# Nanobody mutations at the helical surface of a DUF1127 protein

Target, a DUF1127 domain-containing protein from Roseobacteraceae (possibly one domain of it): MAQALNATTQTLGFADRFAEFRKNLADRWARYRVYQETLAELSHLDDRDLLDLGMSRSQIRQVALEAAYGN

Starting nanobody (VHH): QVQLVETGGGLVQAGGSLRLSCAASGSISGILRMGWFRQAPGKEREFVATISRARGSTYYADSVKGRFTISRDNGKNMVYLQMHSLKPEDTAIYYCAAGYAAILDSPEFVNYWGQGTQVTVSS

Co-folded model of the target and the binder:
């Protein structure tokens, strides 16, 4: 009985911490996917399309990083 | 800074159609995607549709697929949301959104918001 109550209490505390850990990890993965998809989209644009967006090919990585992680 | 101005909201009967417009102005260089979100009373702001300024690729929320169409002008600073087969549950404030990321399906990645335009669908 005491082991079941302890396990239940620790499981609830562990479950709360684990849920927050999973959310933080998922948020980090979402930002990384945003970076990769933005980098991929910009890399497939020709120089005219990039110029129309106001950037050069040398700026693509920096722009993708800023889009995903920047403020 | 980027300014987004929505127009075209109003009252329409269920089954009807409405077209929203959004004009982007200011320092729009680097904006890769524009789109629409909406917020019904008592609910969180939800994604509706997005379009790339570069290649025009589109994505839609499942709830509006087949009924709503997002498009853009040749100058790439105007976006439109054509809404057909409107339902009372489409009633919301519709916000134009713009972002630097290739993904614009979450408010987290929106860099600029418009002030919103009310769409009311009566039965």
């Amino acid at each position: 009985m005491a082991q079941a109550l302890n396990a239940t209490t620790q499981t609830l505390g562990f479950a709360d911490r684990f849920a927050e850990f999973r959310k933080n990890l998922a948020d980090r993965w979402a930002r990384y996917r945003v970076y990769q998809e933005t980098l991929a989209e910009l890399s497939h644009l020709d120089d005219r399309d990039l110029l129309d967006l106001g950037m050069s090919r040398s700026q693509i990585r920096q722009v993708a990083l800023e889009a995903a992680y920047g403020n | 800074q980027v300014q987004l101005v929505e127009t075209g909201g109003g009252l329409v009967q269920a089954g009807g159609s409405l077209r929203l417009s959004c004009a982007a102005s200011g320092s729009i260089s680097g904006i890769l995607r524009m789109g629409w979100f909406r917020q019904a009373p008592g609910k969180e702001r939800e994604f509706v549709a997005t379009i790339s300024r570069a290649r025009g690729s589109t994505y839609y929320a499942d709830s509006v697929k087949g009924r709503f169409t997002i498009s853009r002008d040749n100058g790439k600073n105007m976006v439109y949301l054509q809404m057909h087969s409107l339902k009372p549950e489409d009633t919301a404030i519709y916000y134009c959104a713009a972002g630097y990321a290739a993904i614009l399906d979450s408010p987290e990645f929106v860099n600029y918001w418009g002030q919103g335009t009310q769409v009311t669908v009566s039965s």

The site was mostly helical, mixing hydrophobic target residues (V34, L42, L45, L53, A67) with acidic ones (E37, E41, D49, D52). The binder's CDR1 and CDR2 loops met the target between E41 and L53, while CDR3 lay along target R31 to E41 and reached A67. All structures and binding effects were predicted by computation, and none was measured.

Numbering is sequential along each chain and follows no antibody scheme. At each step a script mutated the template, the best binder so far, and the variant was compared with it. Mutations were carried forward only where stated.

## CDR3 and its neighboring loops

Step 1 introduced A101V+A102R. Binder A101 had grazed target V34, T38 and A67, while A102 had nestled against target E37, T38 and E41, its backbone hydrogen-bonded to T38. The pair was predicted to be harmful. No reliable pose emerged, perhaps because the larger side chains lacked room.

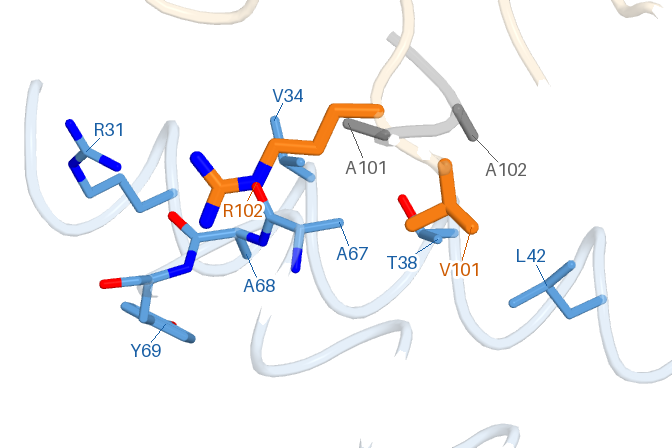
A101V+A102R overlaid on the template's pose near target V34, T38 and A67, with old side chains gray, new ones orange and target residues blue. Only one of the repeated predictions is pictured each time, with dashes for its possible hydrogen bonds; a bond that most other predictions lack is treated as absent in the text.

Step 2, S29Y+A101S, replaced A101 again, along with a serine that had brushed target L53 and G54. The ranking was essentially unchanged. Y29 packed against both residues and binder L32 gained target L53, but contacts lost at target E41 and R31 may have offset this.

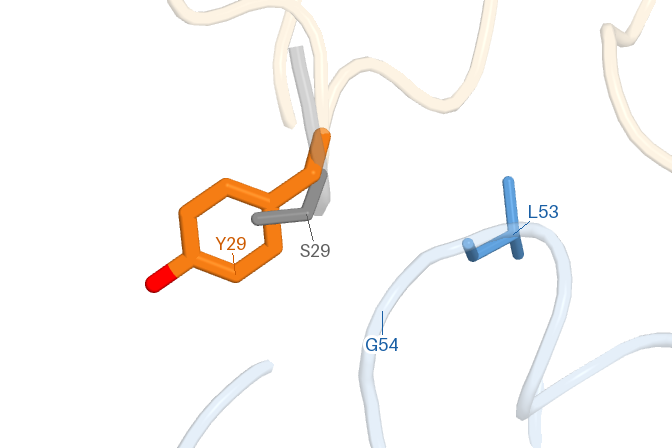
S29Y beside target L53 and G54.

In step 3, A102R+E108Y altered the alanine against target T38 and a glutamate salt-bridged to target R31. The variant ranked far lower and could not be placed confidently. Crowding and loss of the bridge were both plausible causes.

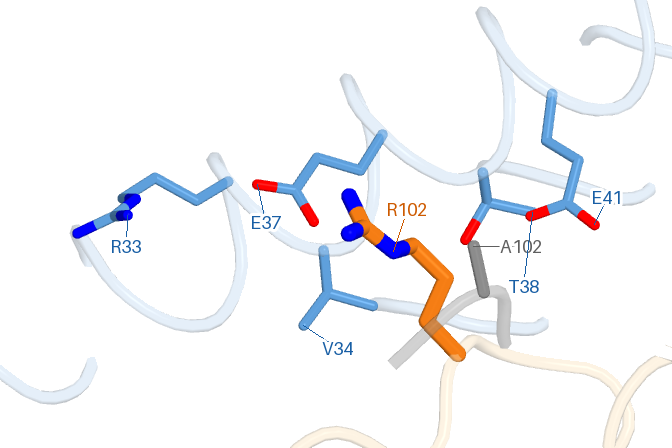
A102R overlaid on the template's pose near target E37, T38 and E41.

Step 4, A101G, removed the methyl group from a residue that skimmed target V34, T38 and A67. It was predicted to boost binding and entered the template. The contacts stayed faint and did not explain the gain, although glycine's backbone freedom may have helped the loop settle.

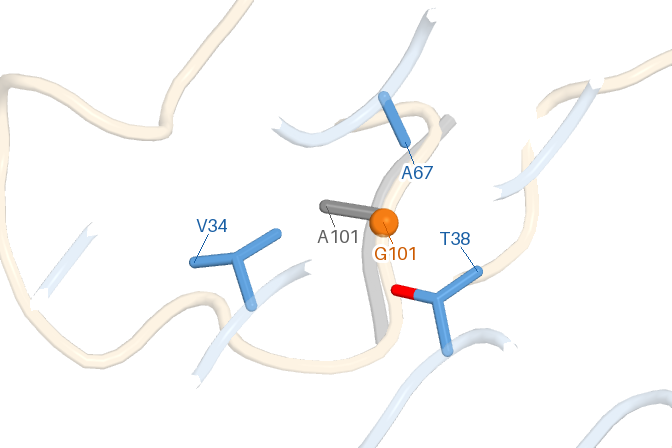
A101G near target V34, T38 and A67.

Step 5 made A54S+Y100I, at residues resting on target L45 and A67, respectively. This variant ranked higher and became the template. S54 kept L45 and hydrogen-bonded to target E41, while I100 packed against target E66 as well as A67. Either addition could have contributed.

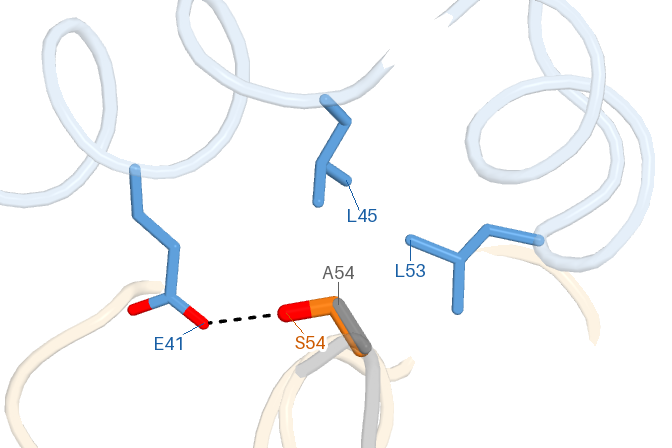
A54S with target E41, L45 and L53.

Step 6, I100Y+F109E, changed the isoleucine on target E66 and A67 and a phenylalanine covering target A30, R31 and V34. The pair was predicted to diminish binding. Y100 retained only A67 and E109 scarcely reached R31 and V34, suggesting a cost from lost nonpolar packing.

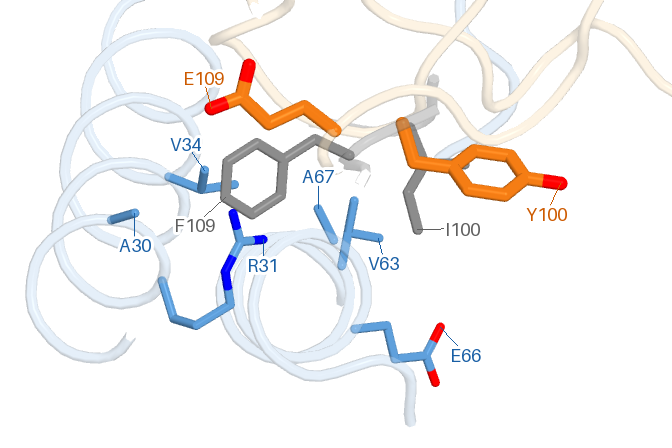
I100Y+F109E with target R31, V34, E66 and A67.

## The acidic surface and its hydrophobic borders

In step 7, S54R+E108Q replaced the serine bonded to target E41 and a glutamate now lying near target D27. The variant was predicted to bind more tightly and became the template. R54 formed a salt bridge with target D49 and leaned on L53, while Q108 made a backbone hydrogen bond with target N71. Binder S29 and L32 also gained target L53, although L32 and S52 lost interactions with target E41. Adding a positive charge and removing a negative one probably suited this acidic surface.

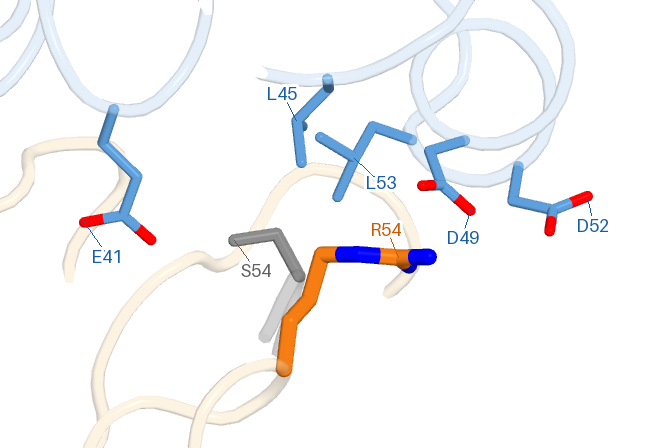
S54R among target E41, D49 and L53.

Step 8 tested L32Y+F109Y. The leucine had contacted target L42 and L53, and the phenylalanine target A30, R31 and V34. Predicted binding was much weaker. Y32 kept its partners and hydrogen-bonded to target E41, but Y109 lost target A30 and binder S29 lost its packing with L53. The added hydroxyls may have fitted poorly in these nonpolar settings.

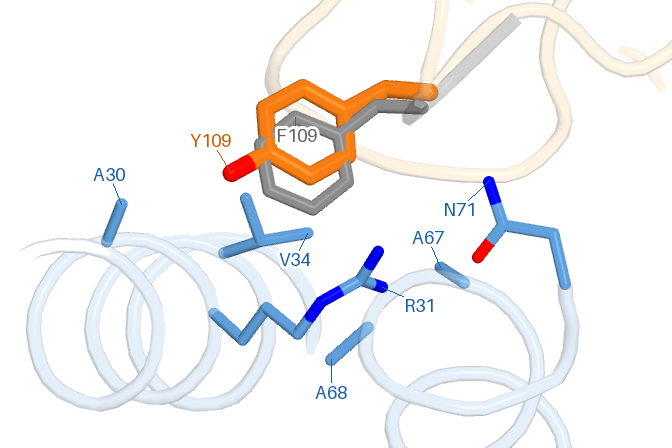
F109Y beside target A30, R31 and V34.

Step 9, L32P+R54Y, exchanged that leucine and the arginine paired with target D49. The result ranked far lower, with no dependable pose. Proline might have distorted CDR1, and tyrosine could not supply the salt bridge.

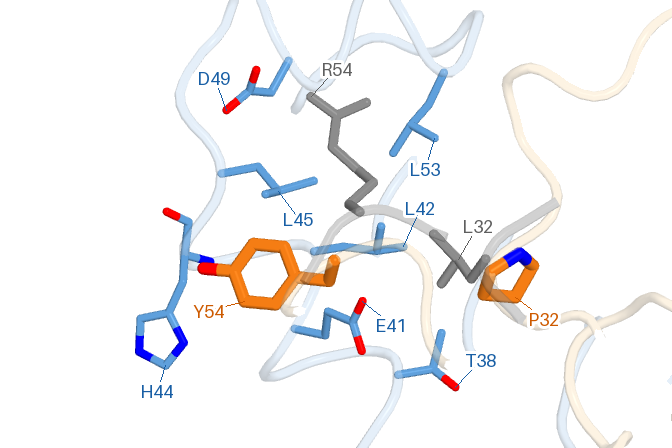
L32P+R54Y overlaid on the template's pose near target L42, D49 and L53.

With L32P+A102N, step 10 changed the residues lying on target L42 and T38, respectively. The mutations were predicted to be very harmful. The binder's placement was uncertain, so a loop bent by proline and crowding by asparagine both remained conjectures.

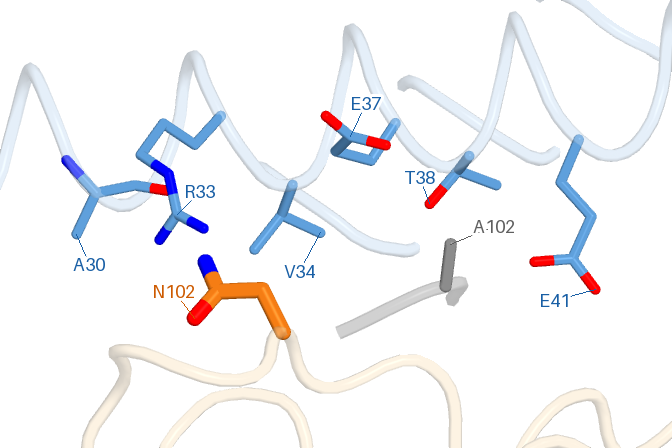
A102N overlaid on the template's pose near target E37, T38 and E41.

Step 11 brought S52Y+R54K to a serine at the edge of target E41 and the arginine on target D49 and L53. The variant ranked lower. Y52 made only glancing contacts, whereas K54 bridged both target D49 and D52. Binder S29 lost its packing with target L53, but the contacts gave no clear explanation.

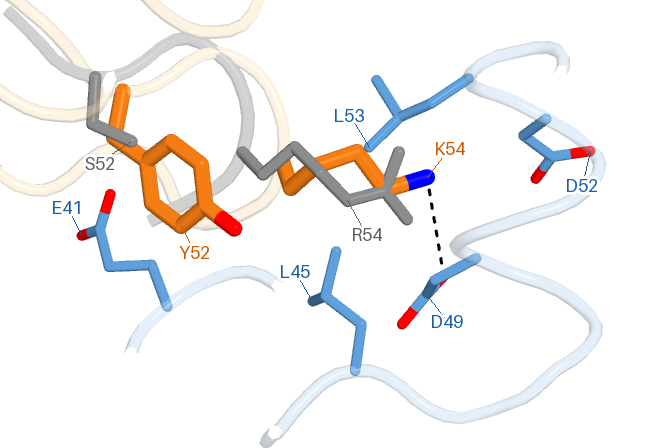
S52Y+R54K with target E41, D49 and D52.

## The loops along target R33 to L53

Step 12, G101S+I103L, involved a glycine lightly touching target T38 and A67 and an isoleucine against target R33, V34 and E37. It was predicted to diminish binding sharply. No trustworthy pose was found, which suggested that this stretch of CDR3 was sensitive even to modest changes in shape.

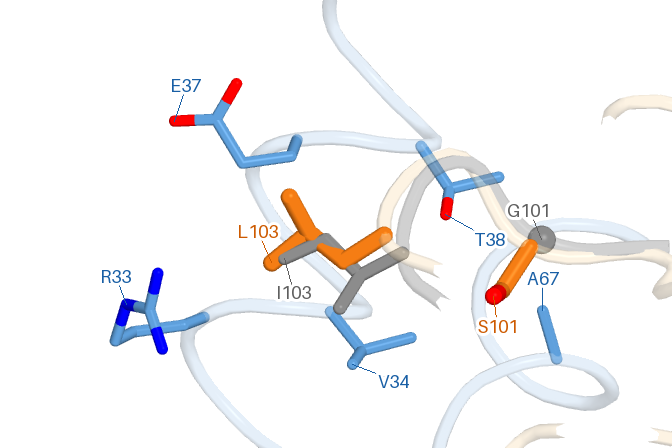
G101S+I103L near target V34, E37 and T38.

In step 13, S29P+L32N replaced two residues on target L53, the leucine also reaching L42. The pair was predicted to be harmful. N32 hydrogen-bonded to target E41, and binder G30 to the backbone of target L53, but binder positions 29, 32 and 54 all stopped packing against L53. The polar gains apparently did not repay that loss.

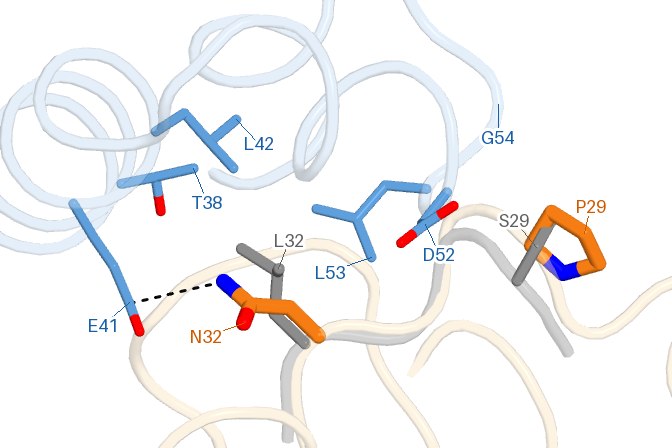
S29P+L32N with target E41, L42 and L53.

Step 14 applied R54K+I103E to the arginine bridging target D49 and the isoleucine on target R33, V34 and E37. The variant was predicted to bind more weakly. K54 bridged target D49 and D52, and binder E103 and D105 both bridged target R33. However, E103 sat near the like charge of target E37, and CDR1 lost its packing on L53, either of which may have outweighed the extra bridges.

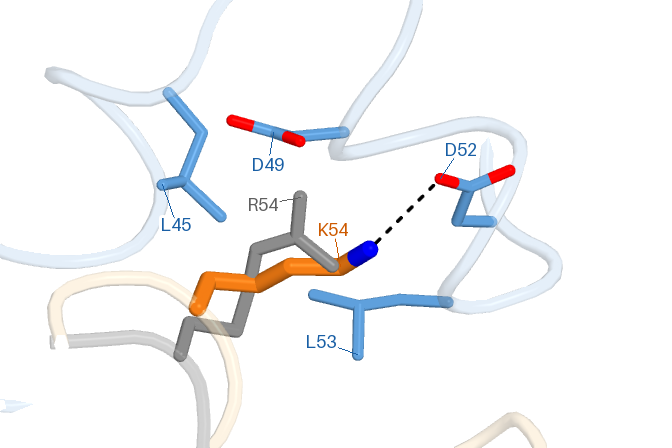
R54K beside target D49, D52 and L53.

Step 15, I100N+A102Y, substituted the isoleucine on target E66 and A67 and the alanine on target E37, T38 and E41. It ranked far below the template. Y102 kept the alanine's contacts and added target L42, whereas N100 hardly touched the target. Lost packing at position 100 or strain from the bulky ring could have been responsible.

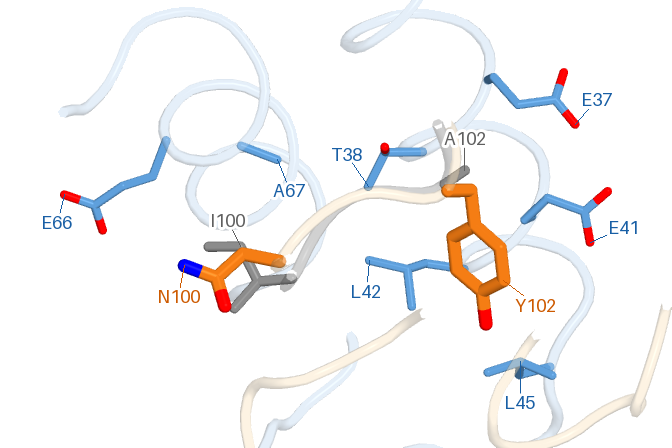
I100N+A102Y with target T38, L42, E66 and A67.

## The CDR3 flank near target V34 and N71

Step 16 made F109M alone, replacing the ring spread over target A30, R31 and V34. The mutation was predicted to diminish binding. Methionine held only V34, implying that the ring's broad shape mattered beyond hydrophobicity.

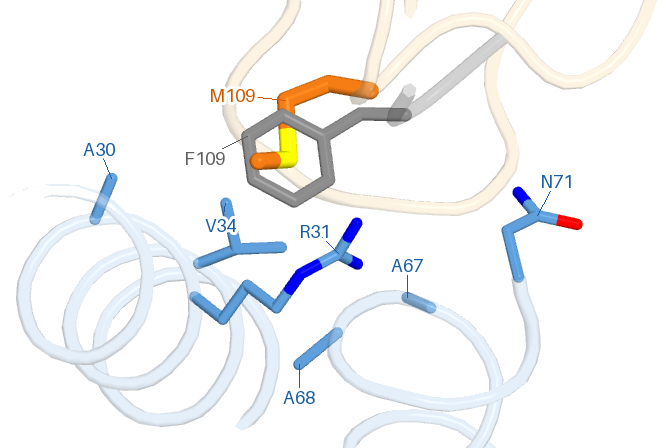
F109M against target A30, R31 and V34.

In step 17, A102Q+Q108E changed residues that made backbone hydrogen bonds with target T38 and N71, respectively. The variant ranked lower. Q102 preserved the alanine's contacts, but E108 lost the N71 bond and binder R54 slipped off target L53. Those losses, or the restored negative charge, may have been the cause.

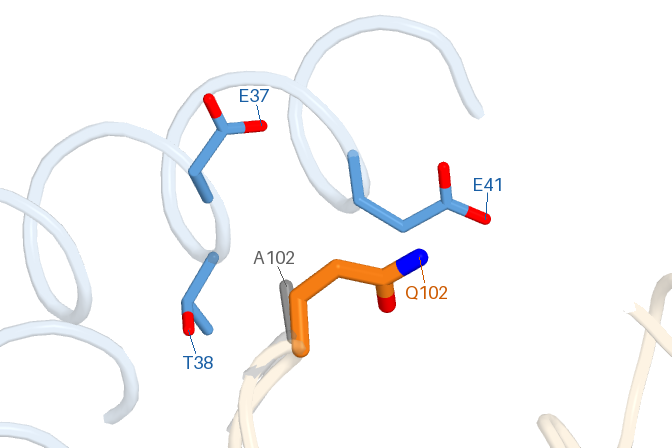
A102Q with target E37, T38 and E41.

Step 18, F109E+V110Y, altered the ring on target A30, R31 and V34 and a valine just within reach of target N71. The pair was predicted to be strongly harmful, and no convincing pose resulted. Trading aromatic packing for a carboxylate was a likely contributor, though its effect was not isolated.

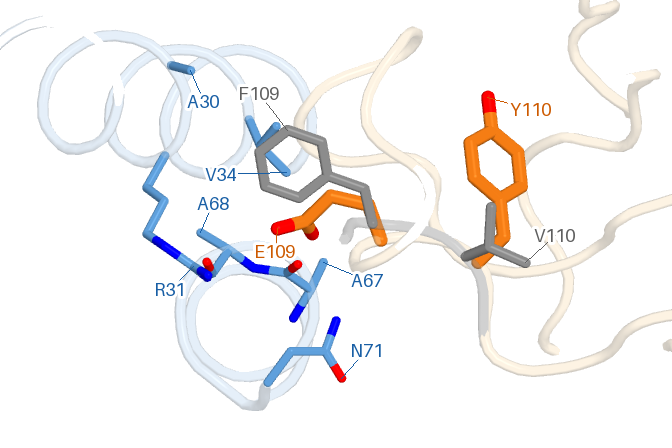
F109E+V110Y overlaid on the template's pose near target R31, V34 and N71.

Step 19 tested L32F+F109M, at the leucine on target L42 and L53 and the same aromatic ring. This variant was predicted to bind far more weakly and lacked a reliable pose. Because F109M alone had cost less, L32F probably added to the damage, perhaps through its bulk.

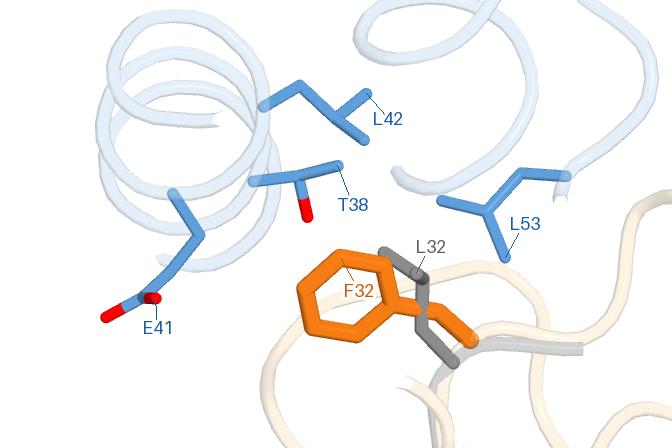
L32F near target E41, L42 and L53.

## The interface as a whole

The best design was the template from step 7, which carried A54R+Y100I+A101G+E108Q relative to the start. It ranked far higher than the starting nanobody, and its interface was predicted with moderate confidence.

Final sequence: QVQLVETGGGLVQAGGSLRLSCAASGSISGILRMGWFRQAPGKEREFVATISRRRGSTYYADSVKGRFTISRDNGKNMVYLQMHSLKPEDTAIYYCAAGIGAILDSPQFVNYWGQGTQVTVSS

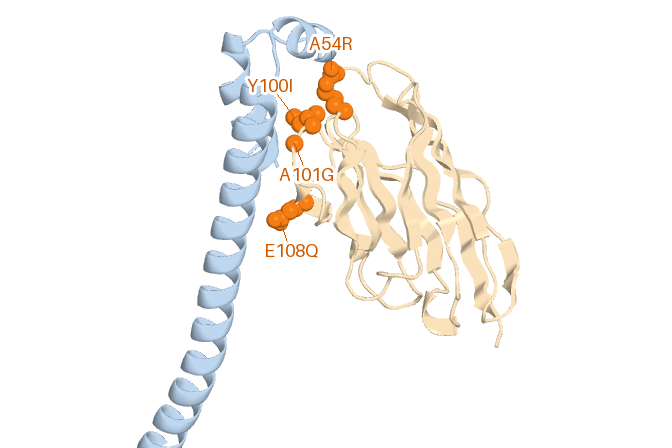
The final complex, with the target pale blue, the binder pale orange and side chains that differ from the start as orange spheres.

The predictions favored closely fitted nonpolar side chains on the binder: L32 on target L42 and L53, I100 on target E66 and A67, I103 on target R33, V34 and E37, and aromatic F109 across target A30, R31 and V34. Beside target T38, they favored the small G101 and A102. Around this core, they preferred a positive R54 facing target D49, alongside the unchanged bridge from binder R55 to target E41, and a neutral Q108 near target N71. Only positions 101 and 109 were mutated singly, so the other preferences rested on paired mutations.

The predictions argued against proline, polar or aromatic residues at binder position 32, larger residues at 102, and glutamate at 103, 108 or 109. Extra hydrogen bonds or salt bridges did not raise the ranking when they came at the expense of packing on target L53.